# Mutating a nanobody against a Martelella WYL domain-containing protein

Target, a WYL domain-containing protein from Martelella (possibly a single domain of it): MTTFFQTMRLLWIDAAVQSEQALLRRADICQTFDISISQAALDLRQFQTAFPGRLEYDRSAKGYRAAAQSMPSFPECEPATIRTSTASIAIAKKRLDRAKGGAA

Starting nanobody, numbered sequentially along the chain: QVQLVESGGGLVQPGGSLRLSCAASGITFKVYHMGWYRQAPGKQRELVARSYHNRPSYYADSVKGRFTISRDNDKSTVYLQMNSLKPEDTAVYYCNIAELNIATFTMYVSWGQGTQVTVSS

Backbone model:
Amino acid sequence: MTTFFQTMRLLWIDAAVQSEQALLRRADICQTFDISISQAALDLRQFQTAFPGRLEYDRSAKGYRAAAQSMPSFPECEPATIRTSTASIAIAKKRLDRAKGGAA
Amino acid sequence: QVQLVESGGGLVQPGGSLRLSCAASGITFKVYHMGWYRQAPGKQRELVARSYHNRPSYYADSVKGRFTISRDNDKSTVYLQMNSLKPEDTAVYYCNIAELNIATFTMYVSWGQGTQVTVSS
């Protein structure tokens, strides 16, 4: 399960920086996926190891942007499709987590 | 588990040509992309060219028109034809594969060991 959700988060990171004005913070990952700041930091490190030069840190905005002239790691994964799919999966996961906690 | 073996590096004079090969083993029918990166001493590893499963290949601006990436799926091999080589192309060249297993929805990225390219008169 962690491998599935980590793949989802890495694809989301690639999609999240595709627009020209996109700024990605660790908090955005945490809020989107309901994960710890430590896990978001790990995801970013794993992404940058897999795709060197895809991200650039903007010190003044305190977040990540796509590096100039960089290429999406998975260009066949349309940003709107990833955002929609991710939102649906996140909603379903929250419902399952509540059901397990409520059943107790 | 994908294993990558690069070959074809060497010493060449400016204006010369080299053809790099990256032989992959352990690839199944999956969505995967293969790429060439390079790393000069004291610099970060940079993307040179990338072959996508179902899209045109990508080239860094510094190599456009001089380098060509191609792949032979029957041999599970990707090539980098490097023409009009310049001293600034001197680096260790690494092959990379990004594999997305659709059945398990897992991503795996593998790197080769690297092959040295030296462009010097």
């Amino acid at each position: 399960m962690t491998t599935f959700f980590q793949t989802m988060r890495l694809l989301w990171i690639d999609a999240a920086v595709q627009s020209e004005q996109a700024l990605l913070r660790r908090a955005d990952i945490c809020q989107t996926f309901d994960i710890s700041i430590s896990q978001a930091a790990l995801d970013l490190r794993q992404f940058q190891t897999a795709f060197p030069g895809r991200l650039e840190y903007d010190r003044s905005a305190k977040g990540y942007r796509a590096a100039a002239q960089s290429m999406p790691s998975f260009p066949e994964c349309e940003p709107a499709t990833i955002r929609t799919s991710t939102a649906s999966i996140a909603i379903a996961k929250k419902r399952l987590d509540r059901a397990k906690g409520g059943a107790a | 588990q994908v294993q990558l073996v690069e070959s074809g590096g060497g010493l060449v004079q400016p204006g010369g040509s080299l053809r790099l090969s990256c032989a992959a083993s352990g690839i199944t029918f999956k969505v995967y992309h293969m790429g060439w990166y390079r790393q000069a001493p004291g610099k970060q590893r940079e993307l040179v060219a990338r072959s996508y499963h179902n899209r045109p290949s990508y080239y860094a601006d510094s190599v456009k028109g001089r380098f060509t990436i191609s792949r032979d799926n029957d041999k599970s091999t990707v090539y980098l034809q490097m023409n009009s080589l310049k001293p600034e192309d001197t680096a260790v060249y690494y092959c990379n594969i990004a594999e997305l297993n659709i059945a398990t929805f897992t991503m795996y990225v593998s790197w080769g060991q690297g092959t040295q390219v030296t462009v010097s008169s």

All structures and binding effects here were computed rather than measured, and they may be mistaken.

## CDR1 and neighbouring loop positions

The first step mutated the nanobody's histidine 33 to aspartate and tyrosine 108 to serine. His33, in CDR1, had rested against target Phe74 and hydrogen-bonded to target Glu76, while Tyr108, in CDR3, had no stable partner. Computed binding went down sharply, and the complex could not be modelled reliably. A carboxylate near Glu76 might have been repelled, but the two mutations were not separated.

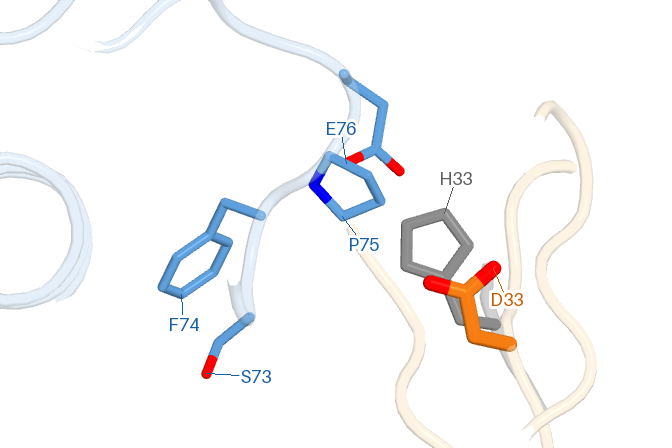
Histidine 33 to aspartate beside target Phe74 and Glu76, with the old side chain gray, the new one orange and the target's residues blue. These views use one predicted model apiece and draw its polar contacts as dashes; the description keeps to bonds found in a majority of the models.

Again from the starting design, histidine 33 to aspartate was combined with arginine 55 to serine and alanine 98 to isoleucine. Arg55, in CDR2, had lain against target Pro75, and Ala98, in CDR3, against target Phe51 and Phe74. The modelled interface improved, and all three mutations were carried forward. Asp33 made no lasting contact, Ser55 grazed target Glu76, and Ile98 met Phe51. The nanobody's Met107 lost its contacts with target Leu10 and Phe51 and its backbone hydrogen bond to target Thr7. The larger branched side chain may have suited Phe51, though the contacts did not explain the gain. Asp33 was evidently tolerable in this company.

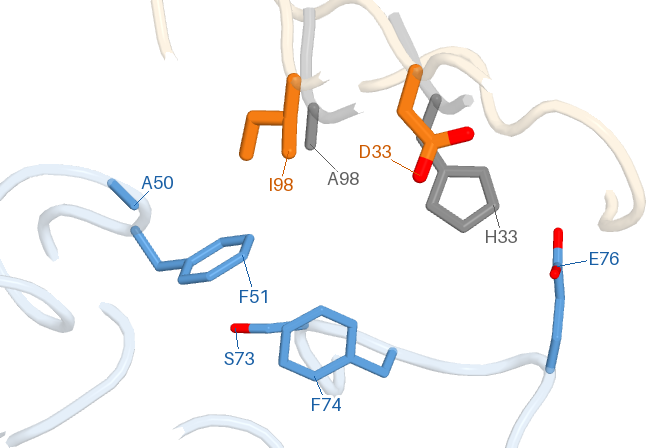
Histidine 33 to aspartate and alanine 98 to isoleucine, with target Ala50, Phe51, Phe74 and Glu76.

Next came serine 55 to arginine, leucine 100 to threonine and tyrosine 108 to methionine. Ser55 had been at the edge of target Glu76, Leu100 had no consistent contact, and Tyr108 now lay against target Met1. The set was predicted to be neutral and was not kept. Arg55 only brushed target Pro75 and Glu76, Thr100 stayed free, and Met108 kept Met1. The nanobody's Phe29 and Thr106 also reached Met1, and its Met107 regained target Phe51, with no net benefit.

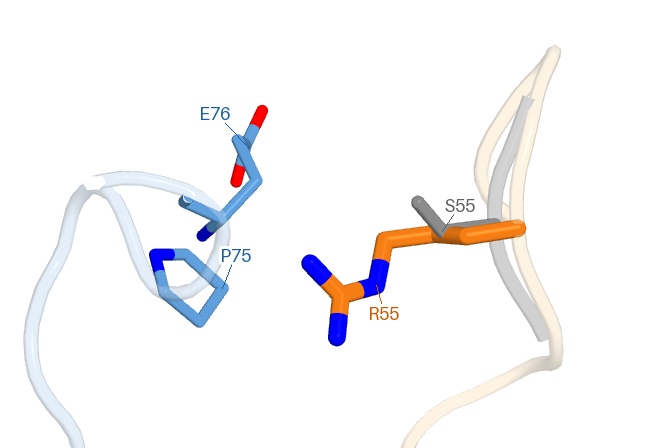
Serine 55 to arginine near target Pro75 and Glu76, with the old binder laid onto the new pose.

## The CDR3 tip and the CDR2 face

The following step changed tyrosine 52 to phenylalanine, serine 55 to lysine and phenylalanine 105 to tryptophan. Tyr52 had covered target Met71 and Pro75, and Ser55 had skimmed target Glu76. Phe105 had sat against the target helix at Phe4, Thr7 and Met8, with its backbone hydrogen-bonded to Thr7. The variant was far inferior to the best design so far by the score. No dependable binding geometry emerged, and any of the three mutations could have been responsible.

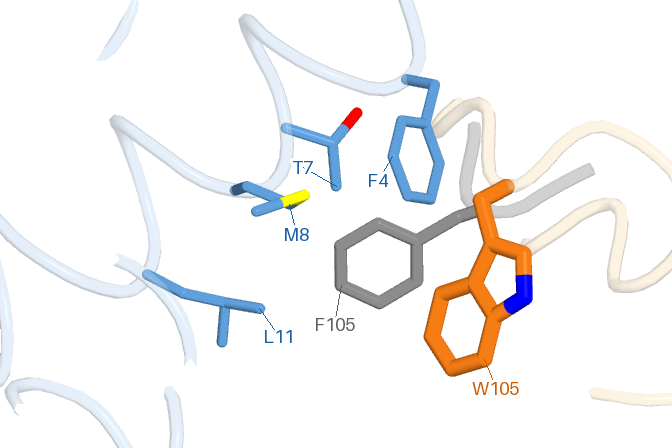
Phenylalanine 105 to tryptophan beside target Phe4, Thr7, Met8 and Leu11.

Phenylalanine 105 to tryptophan was then made alone, replacing the same ring against the target helix. It was predicted to be strongly deleterious, and again the nanobody had no convincing placement. This mutation could therefore account for the preceding result by itself. The indole was probably too bulky for a site that fitted a phenyl ring.

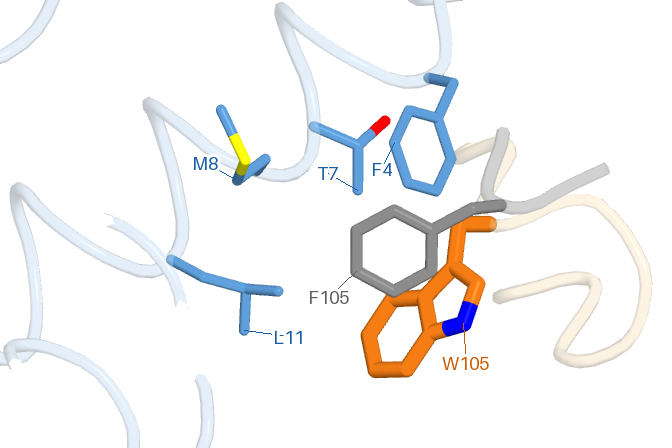
The single mutation phenylalanine 105 to tryptophan, with target Phe4, Thr7, Met8 and Leu11.

Tyrosine 52 to histidine was paired with serine 55 to threonine, at the residues contacting target Met71 and Pro75 and grazing target Glu76, respectively. The modelled interface deteriorated severely, leaving no trustworthy contacts to read. A polar imidazole may have been a poor partner for the nonpolar methionine and proline, although the threonine could also have contributed.

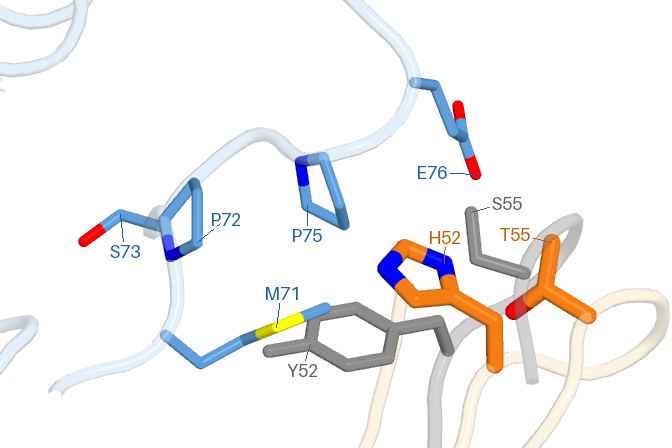
Tyrosine 52 to histidine and serine 55 to threonine near target Met71, Pro75 and Glu76, with the variant laid onto the earlier design's pose.

Tyrosine 58 to glutamine replaced a CDR2 ring that had leaned on target Met71. Computed binding went up, and this became the best design so far. Gln58 kept the Met71 contact, while the nanobody's Tyr52 lost it and its Met107 regained target Phe51. A slimmer, flexible side chain with a polar end may have fitted this target loop more easily, but no new hydrogen bond appeared in this model.

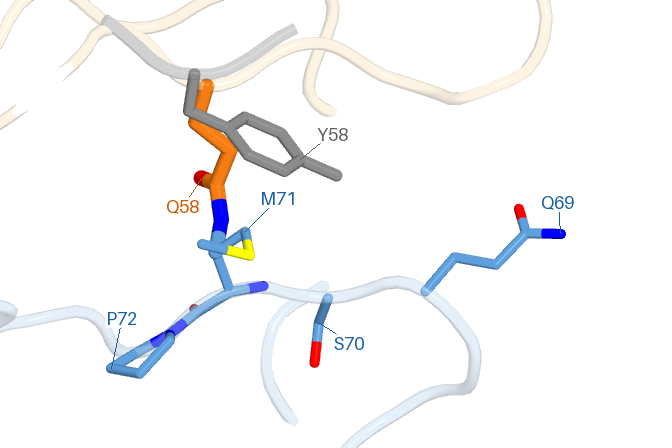
Tyrosine 58 to glutamine beside target Gln69, Ser70, Met71 and Pro72.

## Around target Phe51 and Glu76

The next step made two conservative mutations, arginine 50 to lysine and isoleucine 98 to valine. Arg50, in CDR2, had no steady partner, and Ile98 had touched target Ala50 and Phe51. By the score the variant was about level with the best design so far, which was retained. Lys50 just reached Phe51, and Val98 held Phe51 but lost Ala50. Either branched hydrophobic residue seemed adequate at position 98.

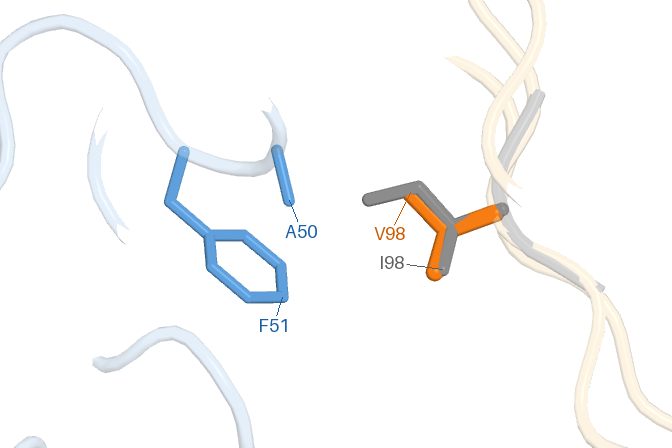
Isoleucine 98 to valine next to target Ala50 and Phe51.

Asparagine 54 to serine shortened a CDR2 residue that had only brushed target Glu76. Computed binding hardly moved, and the mutation was left behind. Ser54 remained marginal, while its neighbour Ser55 settled against Glu76 and hydrogen-bonded to it. The nanobody's Phe105 lost contact with target Leu11. These changes may have cancelled, or a hydrogen bond at this edge may have been worth little.

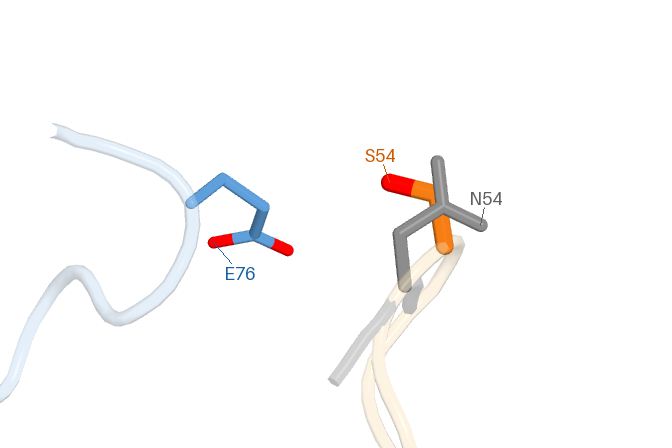
Asparagine 54 to serine near target Glu76.

## The target's N-terminus and the Pro75 patch

Three CDR3 mutations followed: phenylalanine 105 to proline, threonine 106 to leucine and tyrosine 108 to arginine. Phe105 had engaged target Phe4, Thr7, Met8 and Leu11, Thr106 had met target Thr2 and Thr3, and Tyr108 had met target Met1. Together they were predicted to be highly deleterious, and no reliable complex was obtained. Proline was a plausible cause, since it removed the aromatic ring and constrained a backbone that had hydrogen-bonded to Thr7, but it was not tested alone.

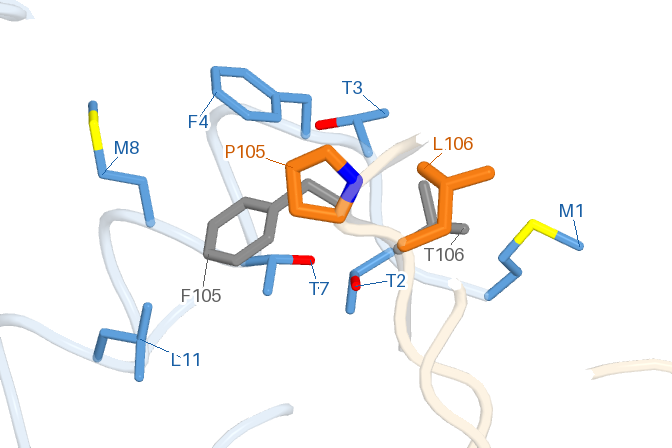
Phenylalanine 105 to proline and threonine 106 to leucine, with target Met1 to Phe4, Thr7, Met8 and Leu11.

Tyrosine 52 to tryptophan and serine 55 to glutamate altered two residues that both lay against target Pro75 at this stage. The pair was inferior by the score. Trp52 still contacted Pro75, while Glu55 sat against target Glu76. Repulsion between the two carboxylates was a likely cost, and the larger ring may also have crowded the loop.

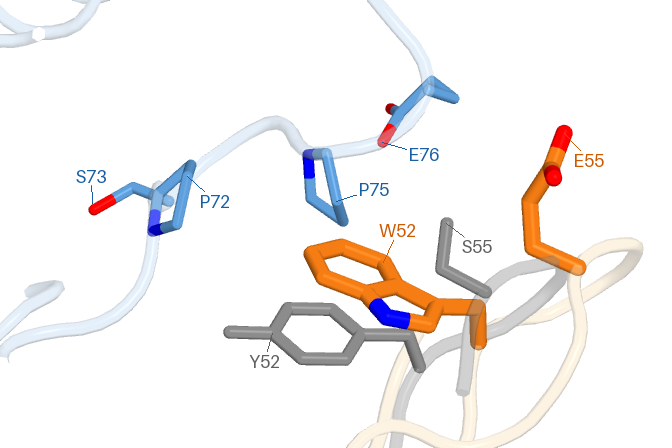
Tyrosine 52 to tryptophan and serine 55 to glutamate beside target Pro72, Ser73, Pro75 and Glu76.

Another step combined tyrosine 52 to glycine, leucine 100 to valine and valine 109 to isoleucine. The old residues had, in turn, covered target Pro75, grazed target Thr7 and touched target Ala50. Computed binding went down steeply, and the nanobody's position became uncertain. Glycine left no side chain to cover Pro75 and may have loosened CDR2, though the two milder substitutions could not be ruled out.

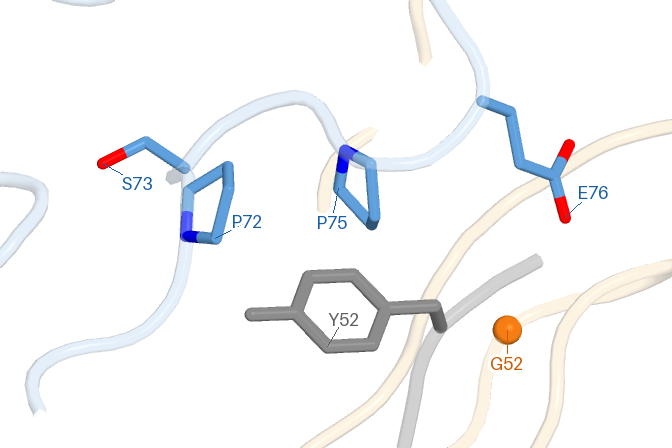
Tyrosine 52 to glycine near target Pro72, Ser73, Pro75 and Glu76.

Tyrosine 52 to leucine was then made with tyrosine 108 to serine, replacing the rings against target Pro75 and Met1. The modelled interface improved greatly, and both mutations were carried forward. Leu52 kept Pro75 and Ser108 kept Met1. The nanobody's Arg50 and Gln58 gained hydrogen bonds to the backbone of target Ser73 and Pro72, respectively. Its Thr106 also reached Met1, while its Met107 lost target Thr7.

A compact hydrophobic residue at 52 may have covered the proline while letting its polar neighbours approach the target backbone, although the credit could not be divided between the two mutations. The design now held both Asp33 and Ser108, so their poor showing in the first step had apparently depended on the surrounding sequence.

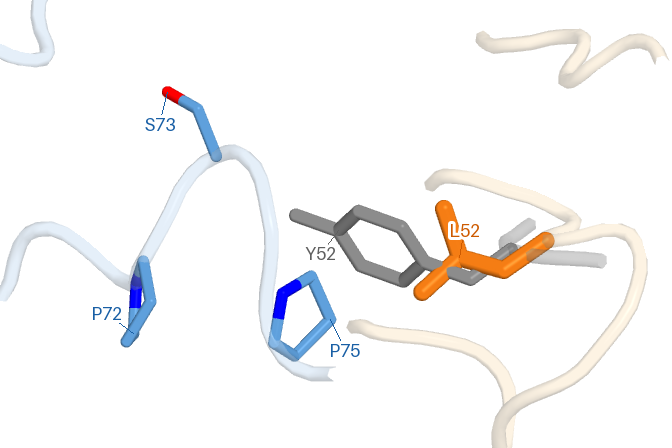
Tyrosine 52 to leucine beside target Pro72, Ser73 and Pro75.

## CDR2 along the target loop, and CDR3

From this design, serine 55 to threonine was tried with asparagine 96 to leucine. Ser55 had lightly touched target Pro75 and Glu76, and Asn96, at the base of CDR3, had lightly touched target Ala50. The combination was predicted to be deleterious. Both new residues remained just as peripheral. The nanobody's Leu47 gained target Met71 and its Ser108 lost target Met1, but these small shifts did not clearly explain the decline.

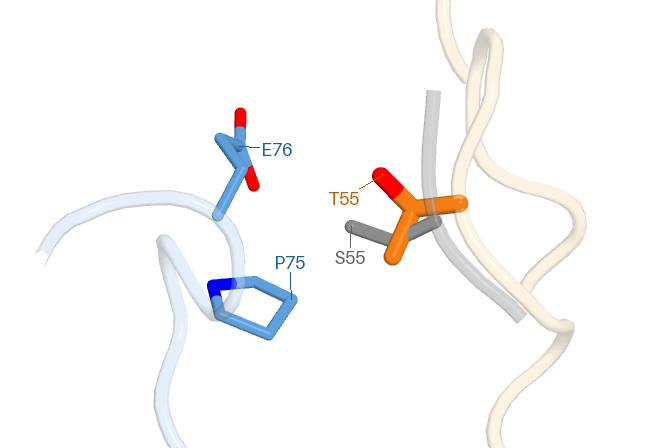
Serine 55 to threonine near target Pro75 and Glu76.

Arginine 50 to threonine came with tyrosine 59 to arginine. Arg50 had lain against target Phe51 and hydrogen-bonded to the backbone of target Ser73, whereas Tyr59 had only skimmed target Met71. The modelled interface deteriorated markedly. Thr50 made no stable contact, and Arg59 stayed marginal. Lost reach at position 50 was the likelier cause. Lysine, also long and positive, had been tolerated there, although that was before the Ser73 bond formed.

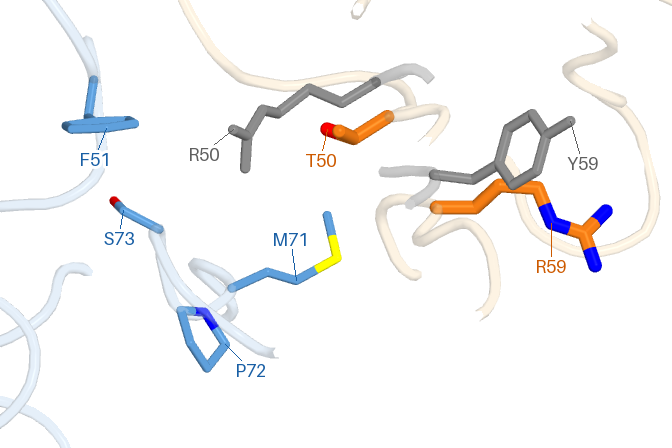
Arginine 50 to threonine and tyrosine 59 to arginine, with target Phe51, Met71, Pro72 and Ser73.

Glutamine 58 to leucine replaced a side chain that had touched target Met71 and hydrogen-bonded to the backbone of target Pro72. Computed binding went down. Leu58 kept Met71 but could not make the hydrogen bond, and the nanobody's Leu52 lost target Pro75. Since glutamine had outperformed both tyrosine and leucine, this position seemed to favor a flexible amide over hydrophobic bulk.

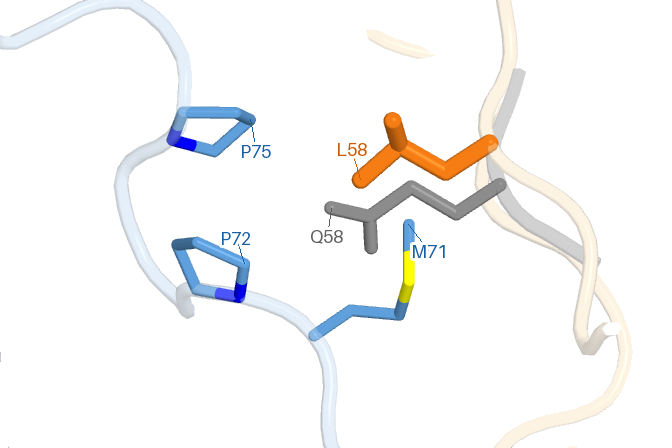
Glutamine 58 to leucine beside target Met71, Pro72 and Pro75.

A further step mutated serine 55 to threonine, phenylalanine 105 to isoleucine and threonine 106 to tyrosine. Ser55 had bordered target Pro75 and Glu76, Phe105 had spanned four residues of the target helix, and Thr106 had lain along target Met1, Thr2 and Thr3. The result was far inferior by the score. Ile105 retained only target Phe4, losing Thr7, Met8, Leu11 and the backbone hydrogen bond. Tyr106 met Met1, Thr3 and Phe4, Thr55 remained peripheral, and the nanobody's Leu47 reached target Met71. The weakened hold on the helix probably mattered most, though it was not isolated.

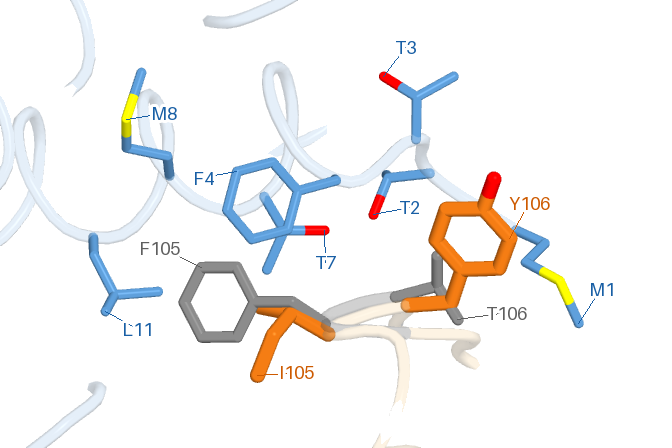
Threonine 106 to tyrosine and phenylalanine 105 to isoleucine, with target Met1 to Phe4, Thr7, Met8 and Leu11.

## What the predictions favored

The best design overall carried histidine 33 to aspartate, tyrosine 52 to leucine, arginine 55 to serine, tyrosine 58 to glutamine, alanine 98 to isoleucine and tyrosine 108 to serine. It was far superior to the start by the score, and its interface was modelled with confidence.

Final nanobody: QVQLVESGGGLVQPGGSLRLSCAASGITFKVYDMGWYRQAPGKQRELVARSLHNSPSQYADSVKGRFTISRDNDKSTVYLQMNSLKPEDTAVYYCNIIELNIATFTMSVSWGQGTQVTVSS

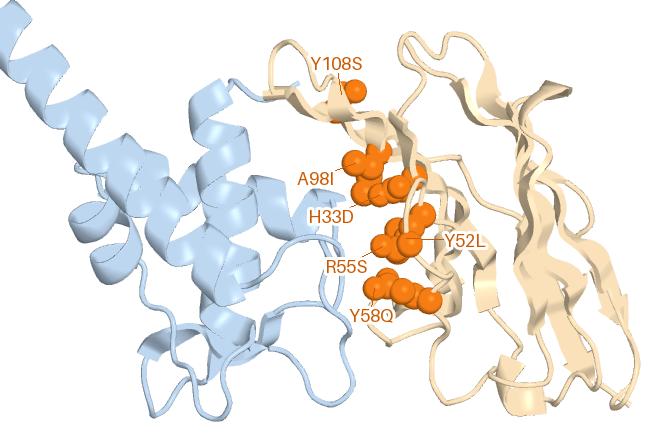
The whole final complex, with the target pale blue, the binder pale orange and the side chains that differ from the start as orange spheres.

In CDR3, the predictions favored phenylalanine at 105, against target Phe4, Thr7, Met8 and Leu11. The nanobody's Thr106 and Ser108 followed the target's N-terminus, and its Met107 hydrogen-bonded through the backbone to target Thr2 while touching target Phe74. A branched hydrophobic residue suited position 98, against target Phe51. The nanobody's Val109 met target Ala50, its framework Tyr37, Arg45 and Trp111 surrounded target Pro52, and Trp111 also hydrogen-bonded to the backbone of target Thr49.

In CDR2, they favored a compact hydrophobic residue at 52 over target Pro75, with long polar side chains, Arg50 and Gln58, reaching the backbone of target Ser73 and Pro72. Serine sufficed at 55.

The clearest things to avoid, each predicted from a single mutation, were tryptophan at 105 and leucine in place of Gln58. Combined mutations also argued, less firmly, against proline or isoleucine at 105, a short side chain at 50, glycine, histidine or tryptophan at 52, and threonine or glutamate at 55 beside target Glu76.